Fitting a nanobody to the helical surface of Thf1

A protein surface crowded with charges is awkward to bind. Its side chains are comfortable in water, and a binder that covers them has to replace that water with suitable partners. The site considered here, on the protein Thf1 from Gloeobacterales, poses this problem across a set of helices where arginines, glutamates and glutamines lie among small nonpolar patches.

The target sequence, which may be a single domain of the protein, is: MTSKRTVSDSKRAFFAAYPRPVNSIYRRVIDELLVEVHLLITNQDFRHDPLFATGLLTAYQALMEGYTPVEQRDAILRALCTALELSYEQLHTDAAQWRAIAAELPAQEVLEVMAGKREAGDGRLKAMGDTLAGIANAERFKYSRLFSLGLANILEQAGRAAAMSEKDRLERLQQICTYLKLDYNRVKRDLDFFHSVLERIKRSKEVVDELSQTERRKREERAVSQPG

The starting binder is a nanobody of 119 residues: DVQLVESGGGLVQAGGSLRLSCAASGFTVSSDDMYWGRQAPGKGREWVSGILASSSFPAYASSVKGRFTISRDNAKNTLYLQMNNLKPEDTALYYCARLDIRPPDGNYWGQGTQVTVSS

Predicted starting complex, target first:
Amino acid sequence: MTSKRTVSDSKRAFFAAYPRPVNSIYRRVIDELLVEVHLLITNQDFRHDPLFATGLLTAYQALMEGYTPVEQRDAILRALCTALELSYEQLHTDAAQWRAIAAELPAQEVLEVMAGKREAGDGRLKAMGDTLAGIANAERFKYSRLFSLGLANILEQAGRAAAMSEKDRLERLQQICTYLKLDYNRVKRDLDFFHSVLERIKRSKEVVDELSQTERRKREERAVSQPG
Amino acid sequence: DVQLVESGGGLVQAGGSLRLSCAASGFTVSSDDMYWGRQAPGKGREWVSGILASSSFPAYASSVKGRFTISRDNAKNTLYLQMNNLKPEDTALYYCARLDIRPPDGNYWGQGTQVTVSS
Repeated sequence: MTSKRTVSDSKRAFFAAYPRPVNSIYRRVIDELLVEVHLLITNQDFRHDPLFATGLLTAYQALMEGYTPVEQRDAILRALCTALELSYEQLHTDAAQWRAIAAELPAQEVLEVMAGKREAGDGRLKAMGDTLAGIANAERFKYSRLFSLGLANILEQAGRAAAMSEKDRLERLQQICTYLKLDYNRVKRDLDFFHSVLERIKRSKEVVDELSQTERRKREERAVSQPG
Repeated sequence: DVQLVESGGGLVQAGGSLRLSCAASGFTVSSDDMYWGRQAPGKGREWVSGILASSSFPAYASSVKGRFTISRDNAKNTLYLQMNNLKPEDTALYYCARLDIRPPDGNYWGQGTQVTVSS
């Protein structure tokens, strides 16, 4: 049966793995991420790859940046991985390795491999290139915004090493999309939308912090005005 | 200024152990992606082990998993690599790195500490 595991099953598994209250600002964020990943990974054309892994971790790190207490960020991620039957270790290993390739190897070579304009001869750069060529030549590839977030993160690391302007990075992104047979306009829109979500979370956190400070002041003012 | 200073390298016989340290200044080691890399003579750089920002999970290259342990000490602002059951193929210059996943601060690497494992 192609759909024996439902979104509700994944939500129940999450609450079993993380049986604690989630901070109210982030409750919806975590729920939406769980649903998004569930729908992606239960698609028959979905295959794990290091850009998906990098994208999921990049998204999670950004969405949860303001979460307190800080130590629960990792616990929630572990629970999400358990609920979604994803390997927490594989996600971290893939993201760490691909970010390091982009940051350490010659930037021009990394950028050319990503755009399909260079065939690397050996090592980790060849492994990256082989992975990308596999995606480019796949008969069926399930695109997701998590993939595009991973792609953008790796491109930013390599572009930083090459001192690329934002304009140059977007031009390179378009070349990479052409190579991977992805719709650049959709990729760009998904990245822009994700950034708008991050801004909403930041503003919501600021409002809640202001309300909490106001409530504390009101209690302190009442306590002072009722001398015993 | 961001600085990364490695220490603890040396000559050790196969099967032995070493503990590397990476003393950081100018940032907090728990707030950024940190990793150890190595470069053997005549070979390219190899990622060895890392801890990503906002995560407690250490990740390892398959060639060192089970033998090496990465950790950090927030009080000393220091990243460690405990290397056990060392092999001659572990001989390399070991360096620590900080990857800033946010644009303005940039990436930083230490100068490295030499580890030599004799047969």

Residues are numbered sequentially along each chain, without an antibody numbering scheme. All structures and outcomes here are a model's predictions, plausible but untested by experiment.

The starting nanobody meets the target with its three binding loops, CDR1, CDR2 and CDR3, and with part of its framework. Each candidate is made from the best design so far and compared with it, and its swaps are kept only if it ranks higher.

The first candidate makes two swaps in CDR2, A53S+S56Y, and the predicted outcome is a decline in binding. Beforehand, the binder's A53 just grazes the target's Q61, while S56 hydrogen bonds to the target's D74. The model cannot place the variant reliably, so its new contacts are unknown. A tyrosine may be too bulky for the serine's polar niche, but the two swaps cannot be judged separately. Neither is kept.

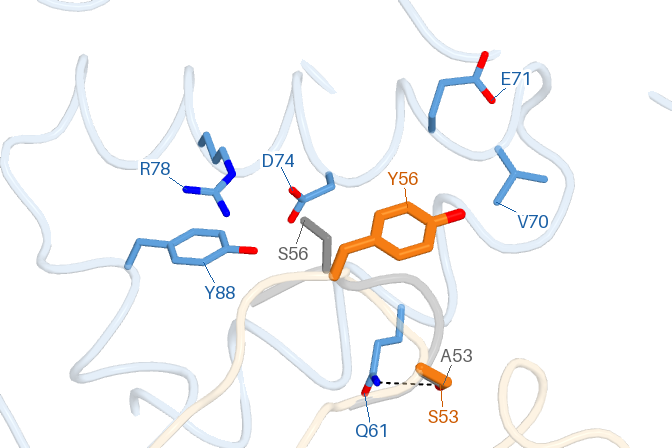
A53S+S56Y near the target's Q61, D74, R78 and Y88, with old side chains in gray, new ones in orange and target residues in blue. Throughout, dashed lines are the polar contacts of just the one model drawn; the text follows the consensus of the predictions, so the two can differ.

For L99D+R102D, in CDR3, the computed effect on binding is strongly unfavorable. The binder's L99 rests against the target's R99 and A103, and its R102 lightly brushes the target's E65 and R160. With two aspartates there, no dependable binding arrangement emerges. An acid near arginines might look attractive, but the pair removes a nonpolar contact and makes an already acidic loop more negative, either of which could be costly. The starting design stays.

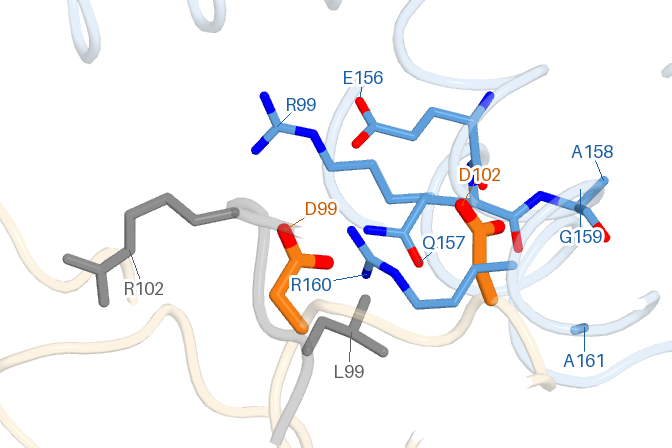
L99D+R102D laid onto the earlier design's pose, near the target's R99, E156, Q157 and R160.

D33Q+F57I amounts to a large predicted setback. In CDR1, D33 forms a salt bridge with the target's R99, and in CDR2, F57 lies against the target's Y88, E89 and H92. Glutamine lacks the charge for that bridge, and isoleucine lacks the broad face of an aromatic ring. Either loss could matter, and the variant's placement is too uncertain to tell. Both swaps are dropped.

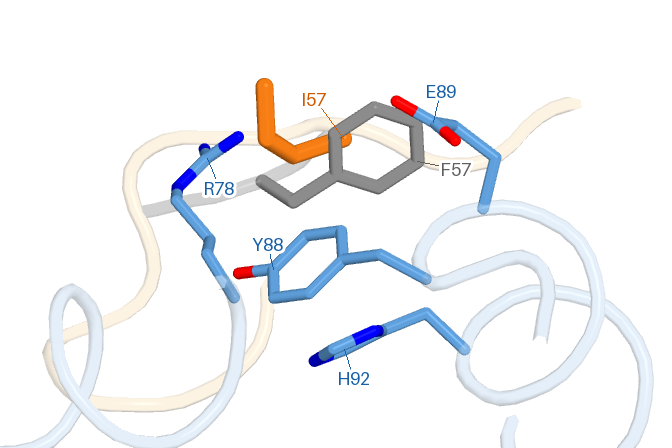
F57I beside the target's R78, Y88, E89 and H92.

With Y35D+L99V applied, binding is expected to be reduced. Y35, in CDR1, leans on the target's E104 and hydrogen bonds to it, so an aspartate would put a negative charge near another acid. Valine, meanwhile, has less reach than leucine toward the target's R99 and A103. These are inferences from the old contacts, since the model settles on no clear complex, and the pair is not kept.

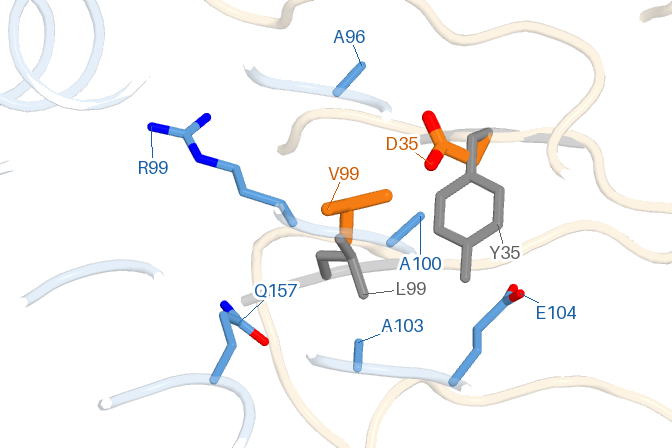
Y35D+L99V laid onto the earlier design's pose, near the target's R99, A100, A103 and E104.

If S30I is introduced into CDR1, binding is predicted to improve. The serine has no lasting contact with the target, whereas isoleucine reaches the target's V70. Putting two branched hydrocarbon side chains together shields both from water, which probably explains the gain. A salt bridge between the framework's K65 and the target's E89 disappears, yet the candidate still becomes the best design so far.

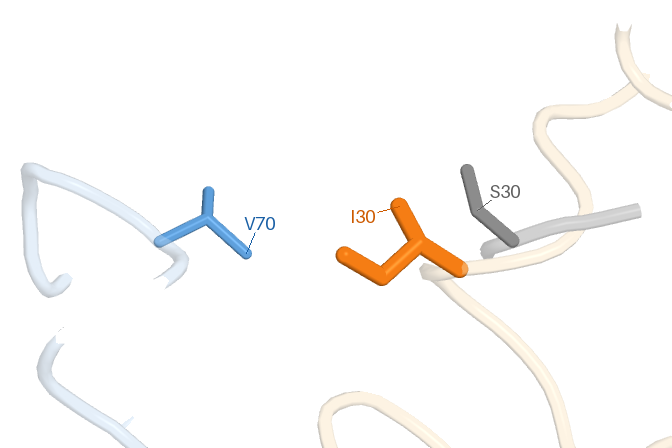
S30I next to the target's V70.

After S56T, in CDR2, modelled affinity holds about level. In the design carrying I30, S56 hydrogen bonds to the target's D74 and R78, and also makes a backbone hydrogen bond to D74. Threonine keeps the hydroxyl group and these bonds, and its extra methyl appears to add little. Serine stays in place.

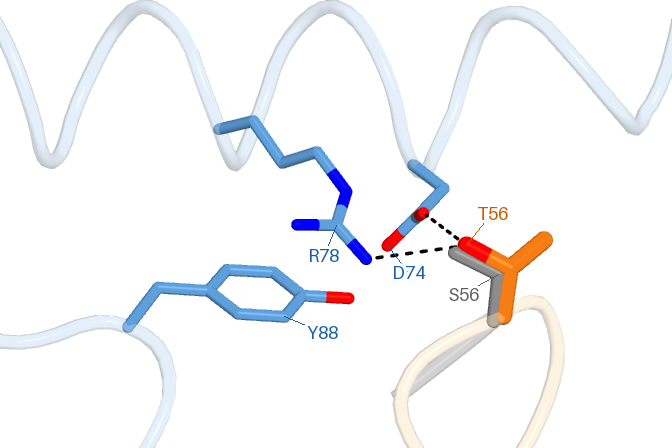
S56T with the target's D74, R78 and Y88.

The next candidate carries D105E in CDR3, and predicted binding is essentially unchanged. The aspartate only skims the target's R160, and the longer glutamate finds no regular partner. The same charge on a longer arm seems to matter little at this fringe of the interface, and the swap is left out.

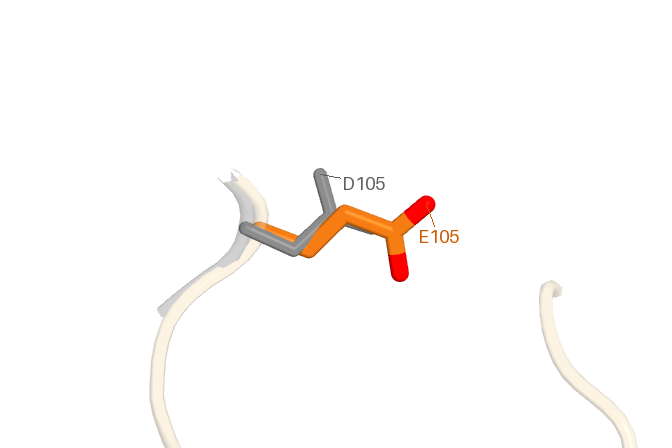
D105E, with no target residue close enough to be drawn.

The computed effect of Y35S+S54G, spanning CDR1 and CDR2, is unfavorable. Y35 lies against the target's A100 and E104 and hydrogen bonds to the latter, contacts that the short serine does not maintain. S54 touches and hydrogen bonds to the target's R73, while glycine merely brushes the target's V70 and D74. Elsewhere, the binder's Y95 loses its hold on the target's E104, and its L99 parts from the target's R99. The removed side chains may therefore support other contacts besides making their own. Both originals stay.

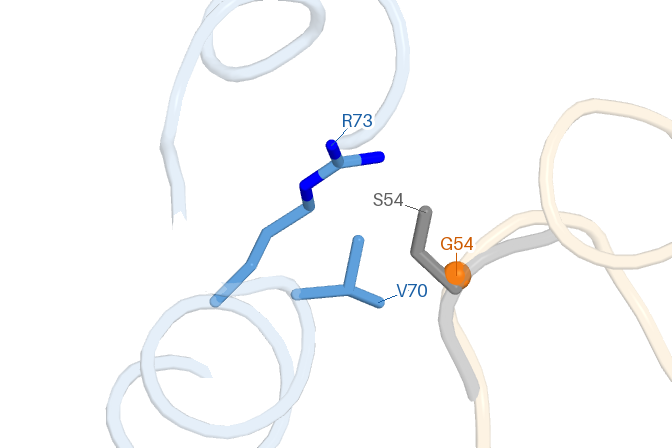
S54G near the target's V70 and R73.

D100S+N107D, in CDR3, comes out as a large setback in the model. The binder's D100 makes a backbone hydrogen bond to the target's R160, and its N107 hydrogen bonds to the target's Q157 and R160. The variant has no trustworthy bound structure to compare. Asparagine's side chain can both donate and accept hydrogen bonds while aspartate's only accepts, which offers one possible reason, though this pair alone cannot assign blame. It is set aside.

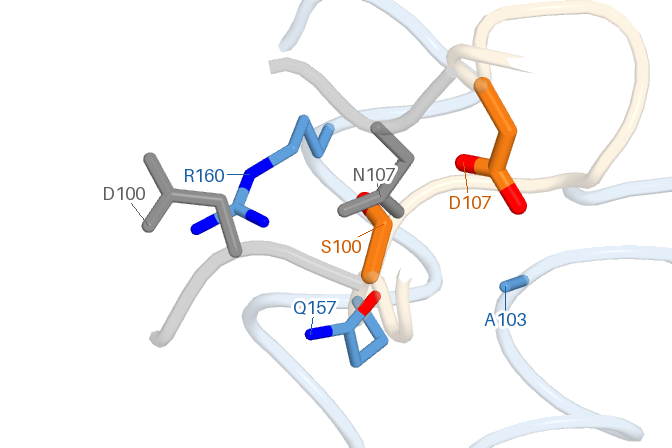
D100S+N107D laid onto the earlier design's pose, with the target's A103, Q157 and R160.

With L52E applied in CDR2, binding is expected to be sharply reduced. The leucine sits against the target's H92 and A96, and with glutamate in its place the model finds no convincing fit. A likely reason is that a charge would have to give up its water to occupy a spot suited to a hydrocarbon. Leucine is retained.

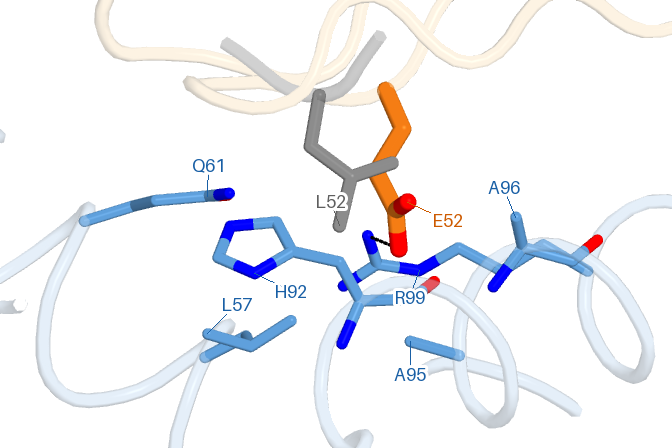
L52E near the target's Q61, H92, A96 and R99.

If D100S+P104S is introduced into CDR3, binding is predicted to improve greatly. S100 preserves the backbone hydrogen bond to the target's R160, and the binder's R102 gains one to that same arginine. Neither proline nor serine at binder position 104 touches the target consistently, so the benefit looks indirect: shedding a charge and a rigid proline may let the loop settle more closely. Both swaps are carried forward. Since D100S appears here too, suspicion for the D100S+N107D setback shifts toward N107D, although neither is tested alone.

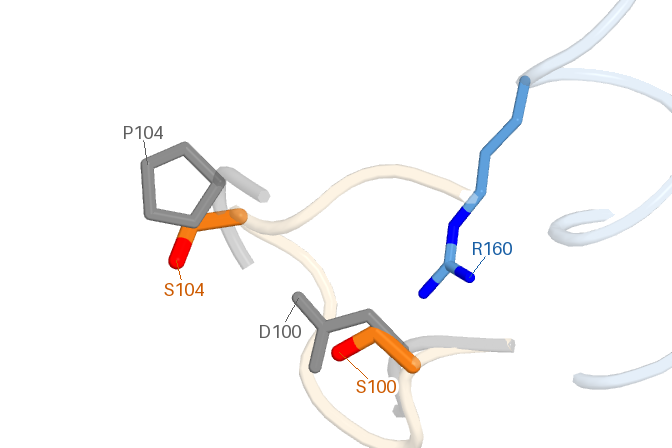
D100S+P104S near the target's R160.

As a result of D32Y+S56T, modelled affinity increases. Position 32, in CDR1, has no lasting target contact as either aspartate or tyrosine. In CDR2, T56 still hydrogen bonds to the target's D74 and R78, though the backbone bond to D74 is gone. The gains appear in CDR3, where S100 adds a backbone hydrogen bond to the target's Q157, I101 meets the target's A62, and R102 settles against the target's E65. S56T alone makes little difference in an earlier design, which hints at an indirect role for D32Y, but the contacts do not show how. Both swaps join the best design so far.

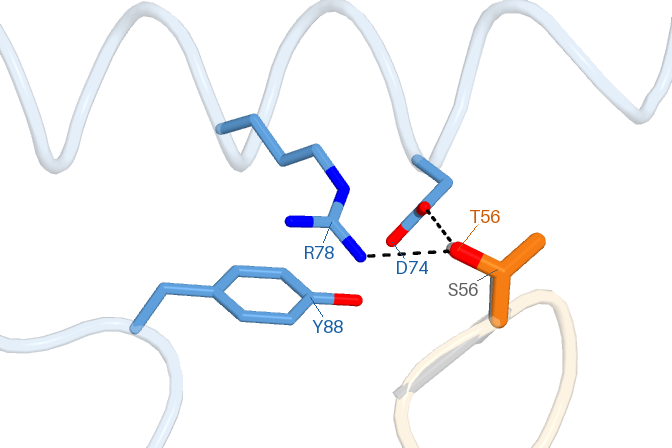
S56T beside the target's D74, R78 and Y88.

Another candidate makes the CDR3 swap P103R, and the predicted outcome is little or no change. Proline rests on the target's E156. Arginine keeps that contact and adds a salt bridge to it, but also comes close to the target's positively charged R169. Attraction and repulsion may roughly cancel, and proline stays.

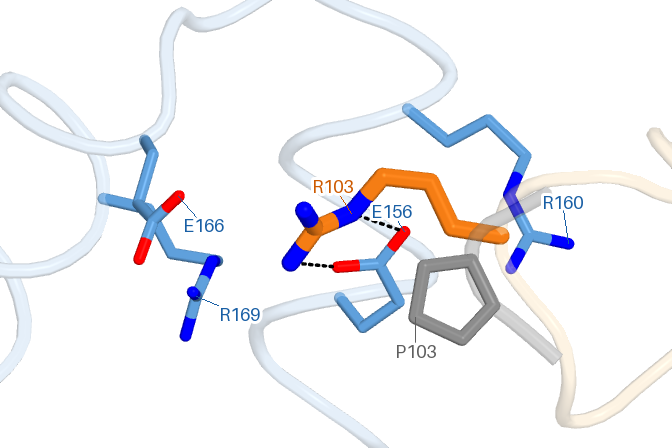
P103R with the target's E156, R160, E166 and R169.

For N107L, also in CDR3, the computed effect on binding is unfavorable. Asparagine lies against the target's R160 and hydrogen bonds to it and to the target's Q157. Leucine cannot make those bonds and touches the target's A103 instead. The binder's R45 gains a hydrogen bond to the backbone of the target's E104, and its L99 reaches the target's Q157. However, its R102 leaves the target's E65, and the framework's W109 loses both its contact with the target's A103 and its hydrogen bond to the target's E104. The new contacts apparently do not repay the losses, and the swap is dropped.

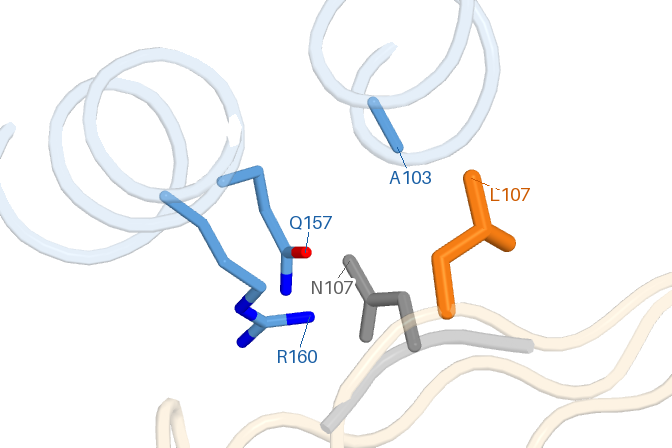
N107L near the target's A103, Q157 and R160.

The best design overall carries S30I+D32Y+S56T+D100S+P104S. It ranks far above the start in predicted binding, and the model is confident of its interface.

Its sequence is: DVQLVESGGGLVQAGGSLRLSCAASGFTVISYDMYWGRQAPGKGREWVSGILASSTFPAYASSVKGRFTISRDNAKNTLYLQMNNLKPEDTALYYCARLSIRPSDGNYWGQGTQVTVSS

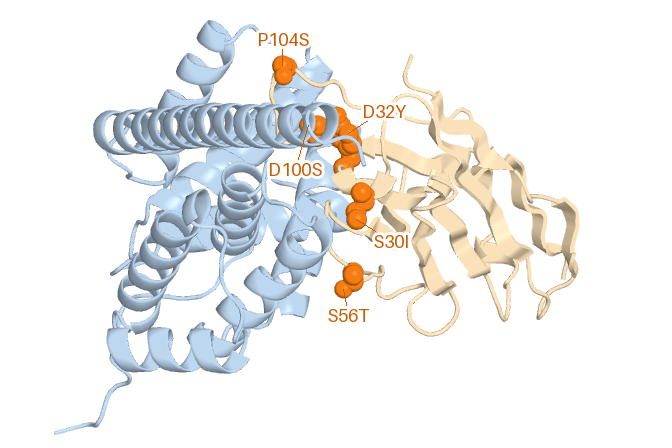
The whole final complex, with the target in pale blue, the binder in pale orange and the side chains that differ from the start as orange spheres.

For this target, the predictions favor nonpolar side chains on the exposed patches of the helices. The clearest cases are the binder's L52 against the target's H92 and A96, and its I30 against the target's V70. The binder's aromatic F57 and Y35, its nonpolar L99 and its acidic D33, which bridges to the target's R99, also look worth keeping, though that evidence comes from paired swaps. The framework's R45, W47, Y95 and W109 extend the modelled interface but are never varied.

At the polar spots, the predictions favor small, neutral hydrogen bonding groups: serine or threonine at binder position 56 for the target's D74 and R78, and asparagine at 107 for the target's Q157 and R160. CDR3 fares best with serines at both 100 and 104, its backbone bonding to the target's R160. The results argue against shrinking the aromatic contacts, replacing N107 with a hydrocarbon, or adding acids within the interface, even near the target's arginines. A new salt bridge should not be expected to help if it also brings like charges together.